The binder covered an arginine-rich helical face of an HTH marR-type domain-containing protein, together with neighbouring loops and a patch of nonpolar side chains. Both the structures and the outcomes described here are computed predictions, with no measured affinity behind them.

Target sequence: MEADEAVETIQREMTAFARRARASAGRMHPELSLVSYTLLGHLEESGGCRATDLAAHYALDKSTVSRQVAALERARLIERRVDPDDHRVQVLHLTAAGRRILAQVTESRRTAFRERLAGWPREDLERFAAYLVRYNAWSPESAGDEAEGR

Starting binder sequence: SKFMKEFLFMEFVQDIKEAFDEYKSGRISEEEFIDESRGTFISFVQEYELRFGFDDDDDDDDDDESASAEFDGDDARLTFSFGNYFHIIINLN

Backbone model:
Amino acid sequence: MEADEAVETIQREMTAFARRARASAGRMHPELSLVSYTLLGHLEESGGCRATDLAAHYALDKSTVSRQVAALERARLIERRVDPDDHRVQVLHLTAAGRRILAQVTESRRTAFRERLAGWPREDLERFAAYLVRYNAWSPESAGDEAEGR
Amino acid sequence: SKFMKEFLFMEFVQDIKEAFDEYKSGRISEEEFIDESRGTFISFVQEYELRFGFDDDDDDDDDDESASAEFDGDDARLTFSFGNYFHIIINLN
């Protein structure tokens, strides 16, 4: 297979992967959008986050983040707490219900991946994982550095 | 923005077309195509609401989505509905 053909195949398969991920999210966890799932995951990892910092973190406009935060609050999955050091600052935290739905969705997604990859030899899984790590580590800075280093 | 709404809609339509191509090629069944199309529509509705909201402030989360398909030989007509916000017909051939 020519290198250009391999690159074209990778491009098509990555596009199909994104499409199927969107379809799968709508089927698998309709109660929690992919953006909301990602937001809850961030709150768990950070232990709390200001709403203003979320917009910057996700490269989403502020009205989109504000709407999603309000929806999550109405669903009692997150709560606001006033920063004790600055009463103008509100910090978002997961509730117990938010932690439960995050865990449930995470396990559902993990199970779906295990099913999709069932039957793969262990060495193929390891190689695929390594290729994805390498692919995702690329950035415009590293590409520019490589071009200059040649 | 109007450009972002059009982009999201075009992405939805393209996802449906690509799933239909898989159905026509025999890679997925009719049932699998309908299920995937429903999931794609649900994700589109969620993303649309996230980015733009809905004008009618009826916060009844019971708004139901529906997706149905009519097949005529190699052609299909998909109808998607969600509350009063969407009624979308896609003709596929």
């Amino acid at each position: 297979m020519e290198a250009d053909e391999a690159v074209e195949t990778i491009q098509r398969e990555m596009t199909a992967f994104a499409r199927r991920a969107r379809a799968s999210a709508g089927r698998m966890h309709p109660e929690l959008s992919l953006v909301s799932y990602t937001l809850l995951g961030h709150l768990e990892e950070s232990g709390g986050c200001r709403a203003t910092d979320l917009a910057a973190h996700y490269a989403l406009d502020k009205s989109t983040v504000s709407r999603q935060v309000a929806a999550l609050e109405r669903a009692r999955l997150i709560e606001r707490r006033v920063d004790p050091d600055d009463h103008r600052v509100q910090v978002l935290h997961l509730t117990a219900a938010g932690r439960r739905i995050l865990a449930q969705v995470t396990e559902s997604r993990r199970t779906a991946f295990r099913e999709r990859l069932a039957g793969w030899p262990r060495e193929d899984l390891e190689r695929f994982a390594a290729y994805l790590v390498r692919y995702n580590a690329w950035s415009p800075e590293s590409a520019g550095d490589e071009a200059e280093g040649r | 923005s109007k450009f972002m709404k059009e982009f999201l809609f075009m992405e939805f339509v393209q996802d449906i077309k690509e799933a239909f191509d898989e159905y026509k090629s025999g890679r997925i069944s009719e049932e699998e195509f309908i299920d995937e199309s429903r999931g794609t529509f649900i994700s589109f509705v969620q993303e649309y609401e996230l980015r733009f909201g809905f004008d009618d402030d009826d916060d009844d989360d019971d708004d139901d989505e529906s997706a149905s398909a009519e097949f005529d030989g190699d052609d299909a007509r998909l109808t998607f509905s969600f509350g009063n916000y969407f009624h979308i017909i896609i003709n596929l051939n």

The 93-residue minibinder met this surface with two helices. On the first, its acidic E11, D15, E18 and E22 formed salt bridges with a cluster of target arginines, R19, R20 and R22. The second ran from target R19 past G26 and P30 to T64 and R67. Every edit was made in the binder, and each design was compared with the working design, the best one up to that point.

## Design 1

Changing E to D at position 18, G to M at 39, I to F at 42 and S to D at 43 weakened the modelled interaction. On the binder's second helix, G39 and I42 had lain against target G26, and S43 had hydrogen-bonded to the target backbone. The variant could not be placed reliably, so crowding by the larger side chains is only an inference.

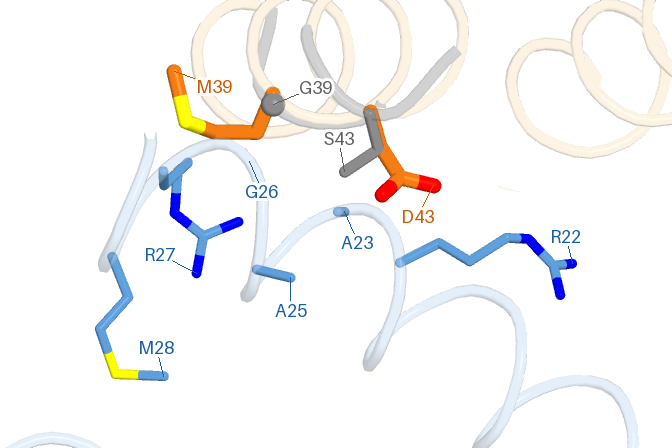
S to D at 43 and G to M at 39, overlaid on the earlier pose near target R22, A23 and G26, with old side chains gray, new ones orange and target residues blue. Throughout, dashed lines are the polar contacts of just the one model drawn; the discussion ignores those that don't recur across predictions.

## Design 2

With D to Q at position 15 and E to V at 36, the design ranked worse. Binder D15 had formed a salt bridge with target R22, and binder E36 with target R19. No dependable pose emerged, but removing negative charge opposite these arginines plausibly cost attraction.

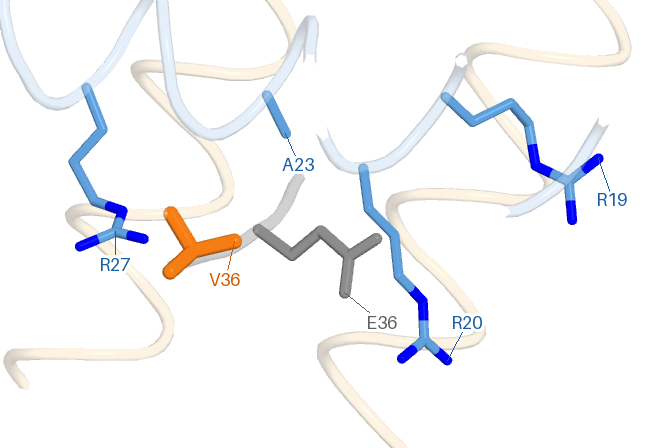
E to V at 36, beside target R19, R20, A23 and R27.

## Design 3

Predicted affinity decreased after D to S at position 15, E to Q at 22, D to G at 35 and R to Q at 51. The first two edits removed acids paired with the target's arginine cluster, while the others replaced marginal contacts. Glycine may also have loosened the second helix, although the new binding geometry was uncertain.

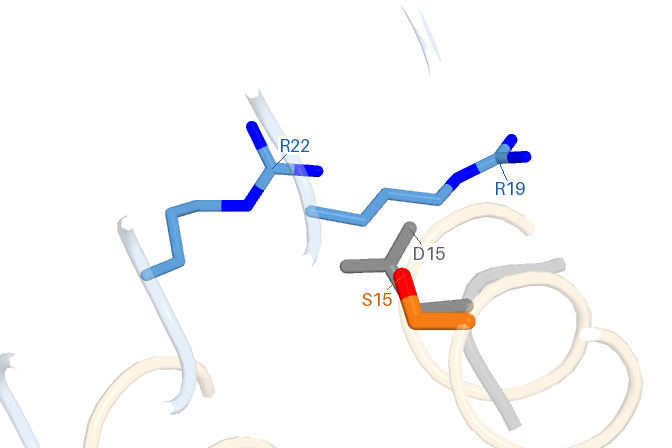
D to S at 15, with target R19 and R22.

## Design 4

Together, E to D at position 22 and D to Q at 59 were predicted to be harmless. The binder's shorter D22 kept the salt bridges to target R19 and R20, and its loop position 59 lost only a glancing contact with target R74. The starting sequence remained the working design.

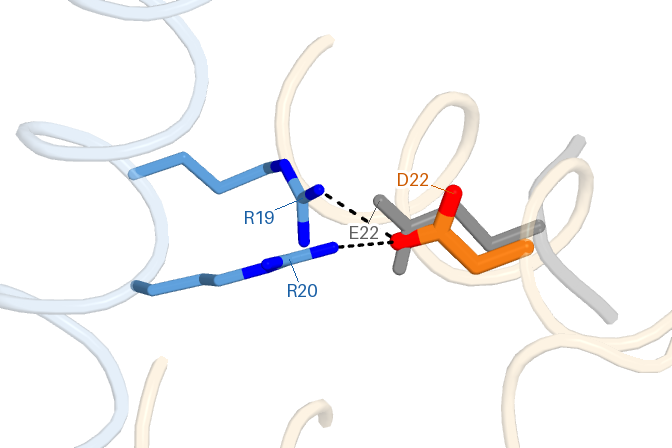
E to D at 22, facing target R19 and R20.

## Design 5

The ranking stayed about the same with D to W at position 15 and E to Y at 22. Binder W15 rested on target A18 and R19, while binder Y22 lay against target A16 and R20 and hydrogen-bonded to E13. This packing may have offset the salt bridges lost at binder positions 15, 18 and 22. Neither edit was kept.

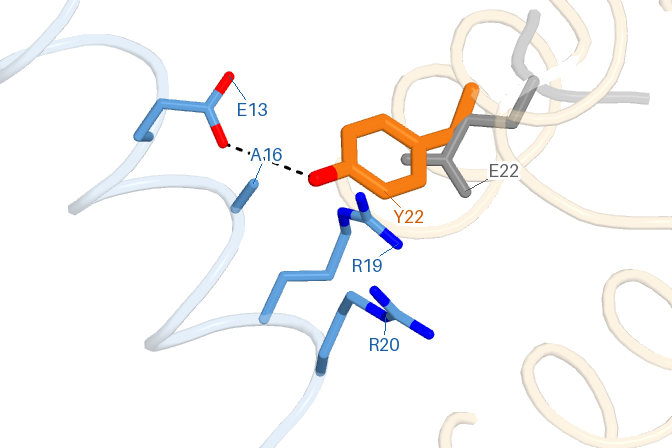
E to Y at 22, among target E13, A16, R19 and R20.

## Design 6

The pairing of E to W at position 47 with R to D at 51 was predicted to be harmful. The original residues had only grazed the target, the first at V35 and the second at T64 and R67. With no trustworthy pose for the variant, the contacts do not explain the loss.

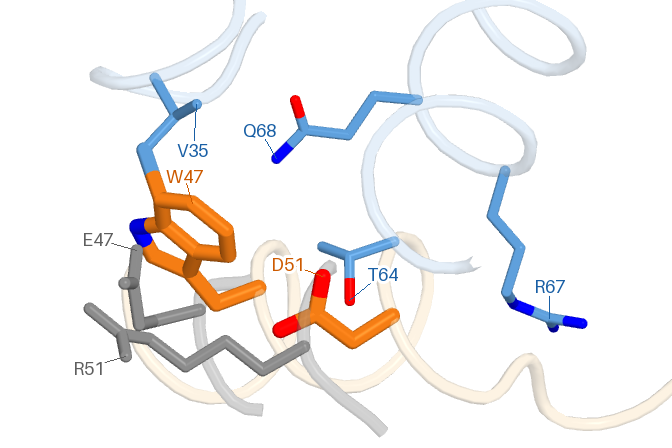
R to D at 51 and E to W at 47, near target V35, T64 and R67.

## Design 7

After G to R at position 39 and I to Q at 42, the modelled interaction became far weaker. Binder G39 had sat close to target R22, A23, G26 and R27, where an arginine could bring both crowding and charge repulsion. Glutamine also replaced a nonpolar contact with target G26 and P30. No reliable pose was available to check either explanation.

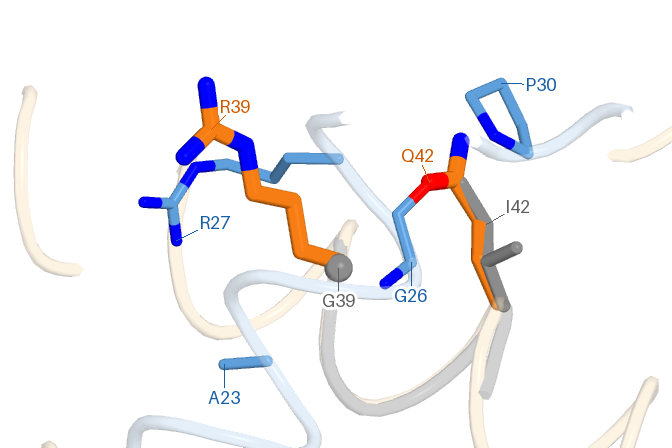
G to R at 39 and I to Q at 42, superimposed on the earlier pose by target G26, R27 and P30.

## Design 8

Combining E to D at position 22 with S to F at 43 increased predicted affinity. Binder S43 had hydrogen-bonded to the backbone of target R22 and G26, whereas the new ring packed against target R22 and L34. Because binder D22 kept the same salt bridges and had brought no gain in design 4, the phenylalanine was the likelier cause. Both edits entered the working design.

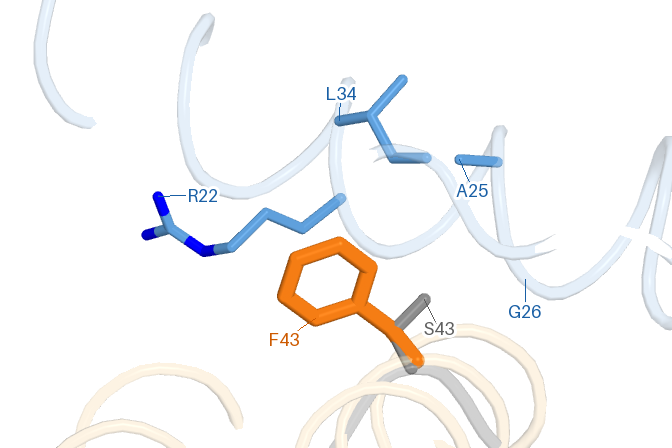
S to F at 43, amid target R22, A25, G26 and L34.

## Design 9

A design carrying G to L at position 39, T to Y at 40, I to H at 42 and L to Q at 50 ranked far worse. Binder G39 and T40 had skimmed the target helix around A23, perhaps leaving too little room for these replacements. Binder I42 and L50 had supplied nonpolar packing, which polar residues might not reproduce. The variant's placement was unresolved.

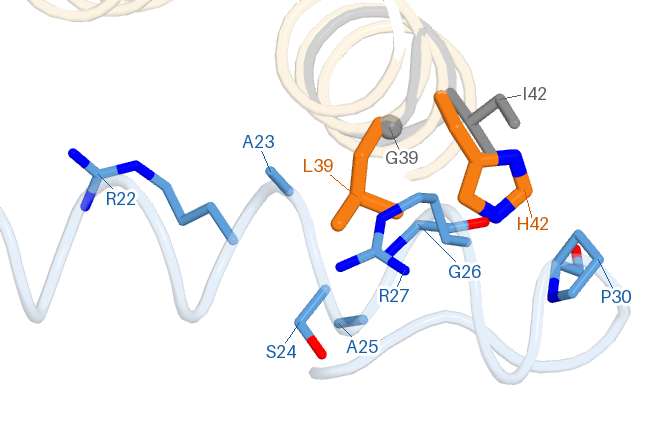
G to L at 39 and I to H at 42, laid over the earlier pose along target A23, G26 and P30.

## Design 10

The modelled interaction grew stronger with E to S at position 18 and L to A at 50, and both were carried forward. At target R19, binder S18 replaced a salt bridge with a hydrogen bond. Binder A50 gave up leucine's contacts with target V35, R67 and Q68 for a backbone-to-backbone hydrogen bond with target D61. Contacts with target P30 also disappeared, suggesting that the smaller side chains let the binder settle differently.

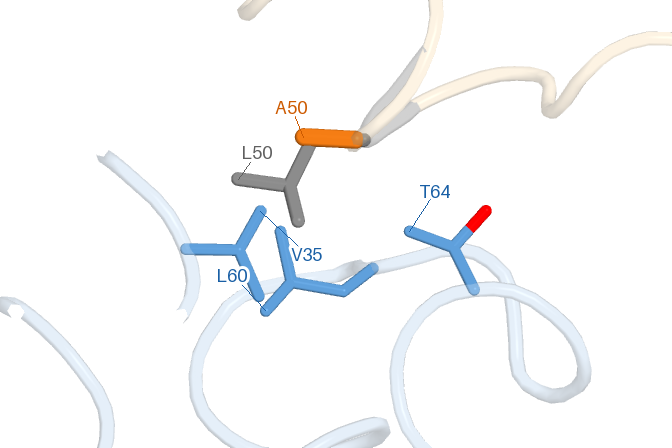
L to A at 50 near target V35, L60 and T64, with the old binder overlaid on the new pose.

## Design 11

Predicted affinity decreased sharply with S to D at position 18 and F to N at 43. Binder D18 still touched target R19 but lacked serine's hydrogen bond. Binder N43 reached target R22 while losing the ring's packing against A25 and L34, a nonpolar surface that probably suits a small amide poorly.

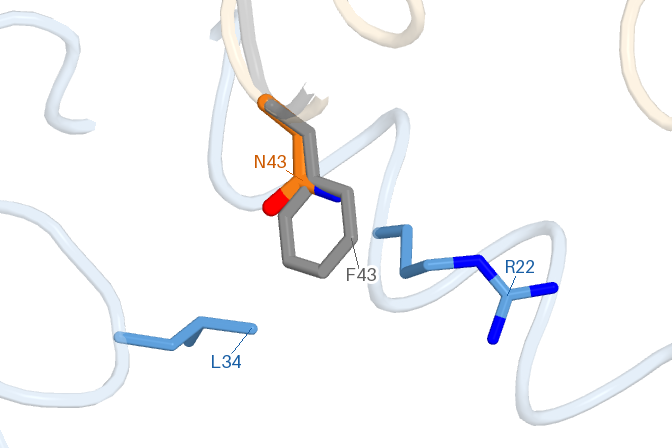
F to N at 43 beside target R22 and L34, with the old binder placed on the new pose.

## Design 12

Introducing D to T at position 15 and R to Y at 51 was predicted to be very harmful. Binder T15 offered target R22 a hydrogen bond in place of a salt bridge. Binder Y51 gained contacts with target T64 and R67, but packing elsewhere on target R22, A25 and L34 diminished. Either the lost charge or this rearrangement could have been responsible.

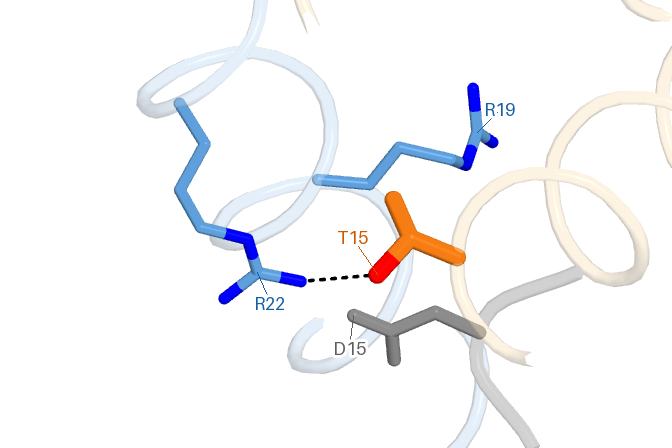
D to T at 15, opposite target R19 and R22.

## Design 13

With I to M at position 28 and F to S at 43, the binder ranked worse. Its loop position 28 remained peripheral, while its S43 merely brushed target R22 and G26 and no longer reached A25 or L34. As in design 11, the loss was consistent with a role for the aromatic ring.

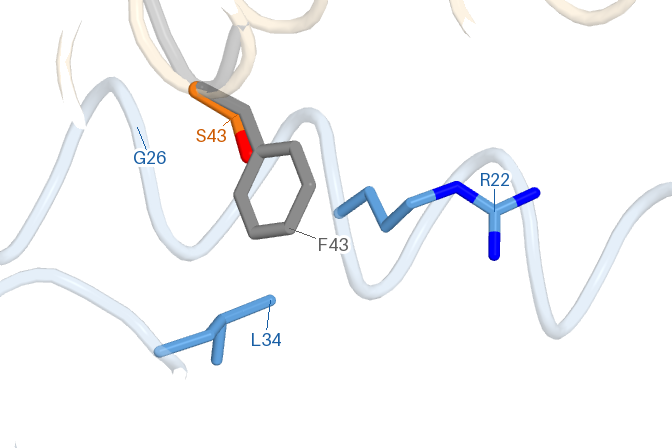
F to S at 43 near target R22, G26 and L34, with the old binder superimposed on the new pose.

## Design 14

The edits T to L at position 40 and Q to E at 46 were jointly predicted to be helpful and joined the working design. Where threonine had scarcely reached target A23, binder L40 packed against target R19, R22 and A23, presumably using the arginines' hydrocarbon stems. Binder E46 kept its contact with target L34, added S33 and hydrogen-bonded to the L34 backbone, a role that suits a carboxylate.

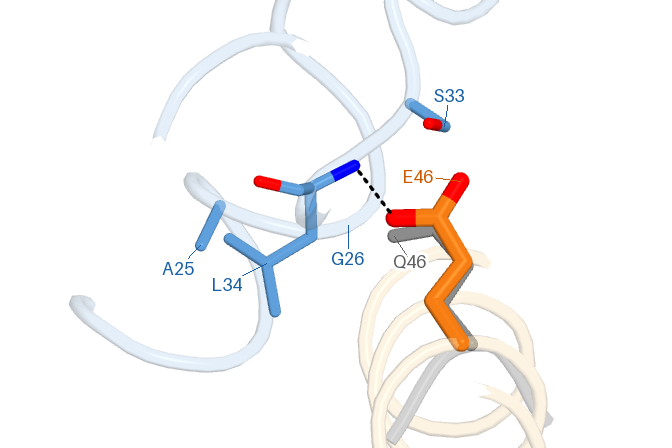
Q to E at 46, with target A25, G26, S33 and L34.

## Design 15

Changing S to E at position 18, A to I at 19, E to I at 49 and A to L at 50 greatly weakened the modelled interaction. Binder I49 lost the salt bridge to target R67 and the packing on T64, and binder I19 hardly met target R19. Binder E36 also switched from target R19 and R20 to R27. A restored salt bridge at binder position 18 and added packing at 50 apparently could not compensate.

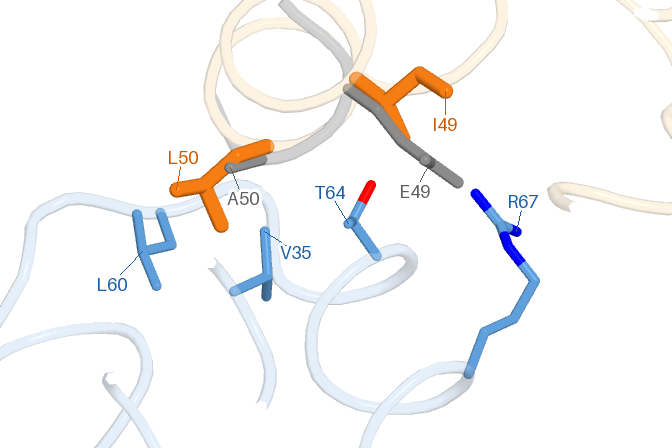
A to L at 50 and E to I at 49, by target V35, L60, T64 and R67.

## Design 16

Predicted affinity increased with F to A at position 3, E to Q at 11, D to W at 22 and E to D at 49, and all four were retained. Binder W22 traded a salt bridge for packing across target A16, R19 and R20. Binder D49 stayed paired with target R67 and added a hydrogen bond to T64. Binder Q11 lay against target R22 without the former salt bridge, and position 3 had no lasting contact before or after. No edit could be credited individually.

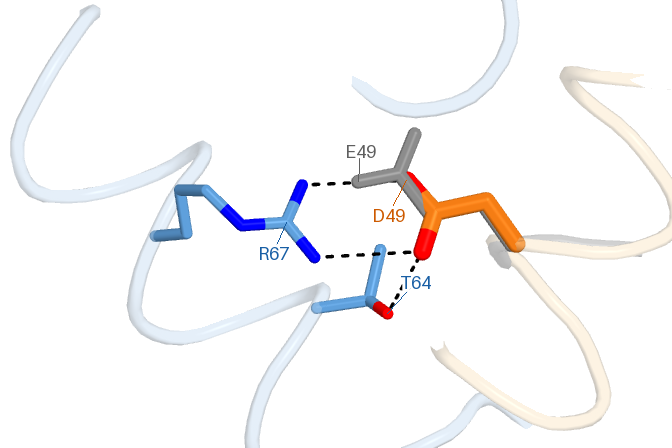
E to D at 49, next to target T64 and R67.

## Design 17

The combination of G to Y at position 39, F to W at 43, E to R at 47 and F to W at 52 ranked far worse. No credible pose was obtained. Larger rings may have overfilled the space where binder G39 and F43 had met the target helix, and the added positive charge may have opposed this basic surface.

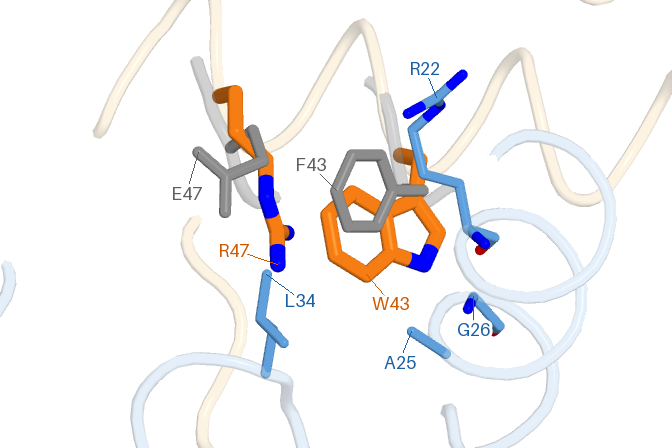
F to W at 43 and E to R at 47, overlaid on the earlier pose near target R22, A25 and L34.

## Design 18

Reverting E to Q at position 46 and D to E at 49 made the modelled interaction weaker. Binder Q46 shifted from target L34 toward the backbone of H29 and P30. Binder E49 lost the bonds to target T64 and R67, and binder A50 lost its bond to target D61. Glutamate at 49 had reached target R67 earlier, so side-chain length alone seems an insufficient explanation.

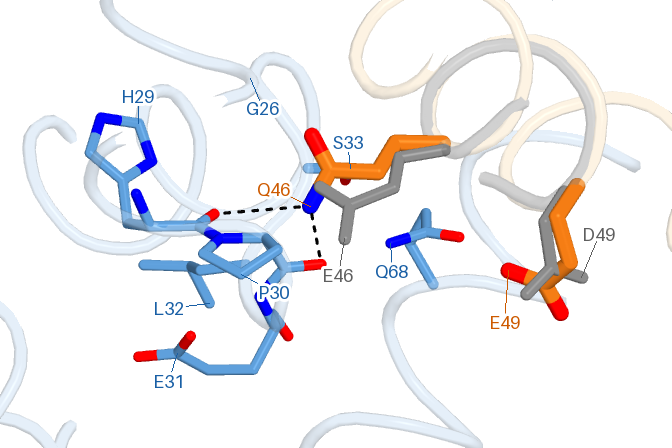
E to Q at 46 and D to E at 49 near target H29, P30, S33 and Q68, with the old binder laid over the new pose.

## Final design and interface preferences

Design 16 was the best overall, ranking far better than the start and having a confidently predicted interface. It accumulated the edits of designs 8, 10, 14 and 16.

Final binder sequence: SKAMKEFLFMQFVQDIKSAFDWYKSGRISEEEFIDESRGLFIFFVEEYDARFGFDDDDDDDDDDESASAEFDGDDARLTFSFGNYFHIIINLN

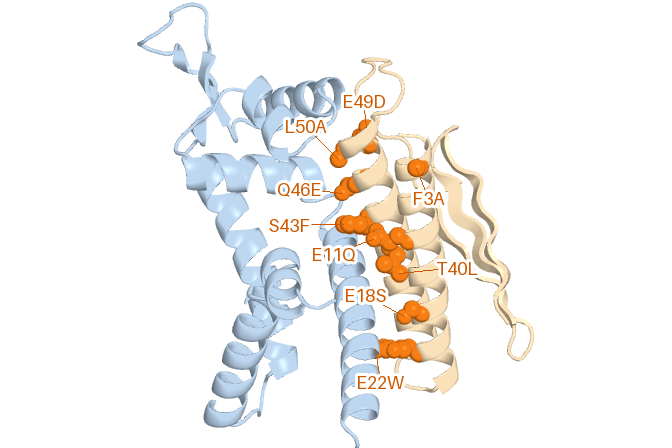
The final complex, with the target pale blue, the binder pale orange and side chains that differ from the start as orange spheres.

The predictions favored meeting the target's R19, R20 and R22 with both charge and nonpolar packing. Acids at binder positions 15 and 36 supplied salt bridges, while the binder's W22, L40 and F43 covered the arginines and nearby target A16, A23, A25 and L34. Further along, the preferred binder had a nonpolar I42 against target G26, a glutamate at 46 bonded to target H29 and the L34 backbone, and an aspartate at 49 engaging target T64 and R67. Small residues at binder positions 18 and 50 were favored as a pair.

The predictions disfavored designs that put bulk in place of binder G39, made positions 42 or 43 polar, or exchanged the acids at 15, 36 or 49 for small polar or aliphatic residues. Since edits always came in groups, each of these single-position preferences remains an inference.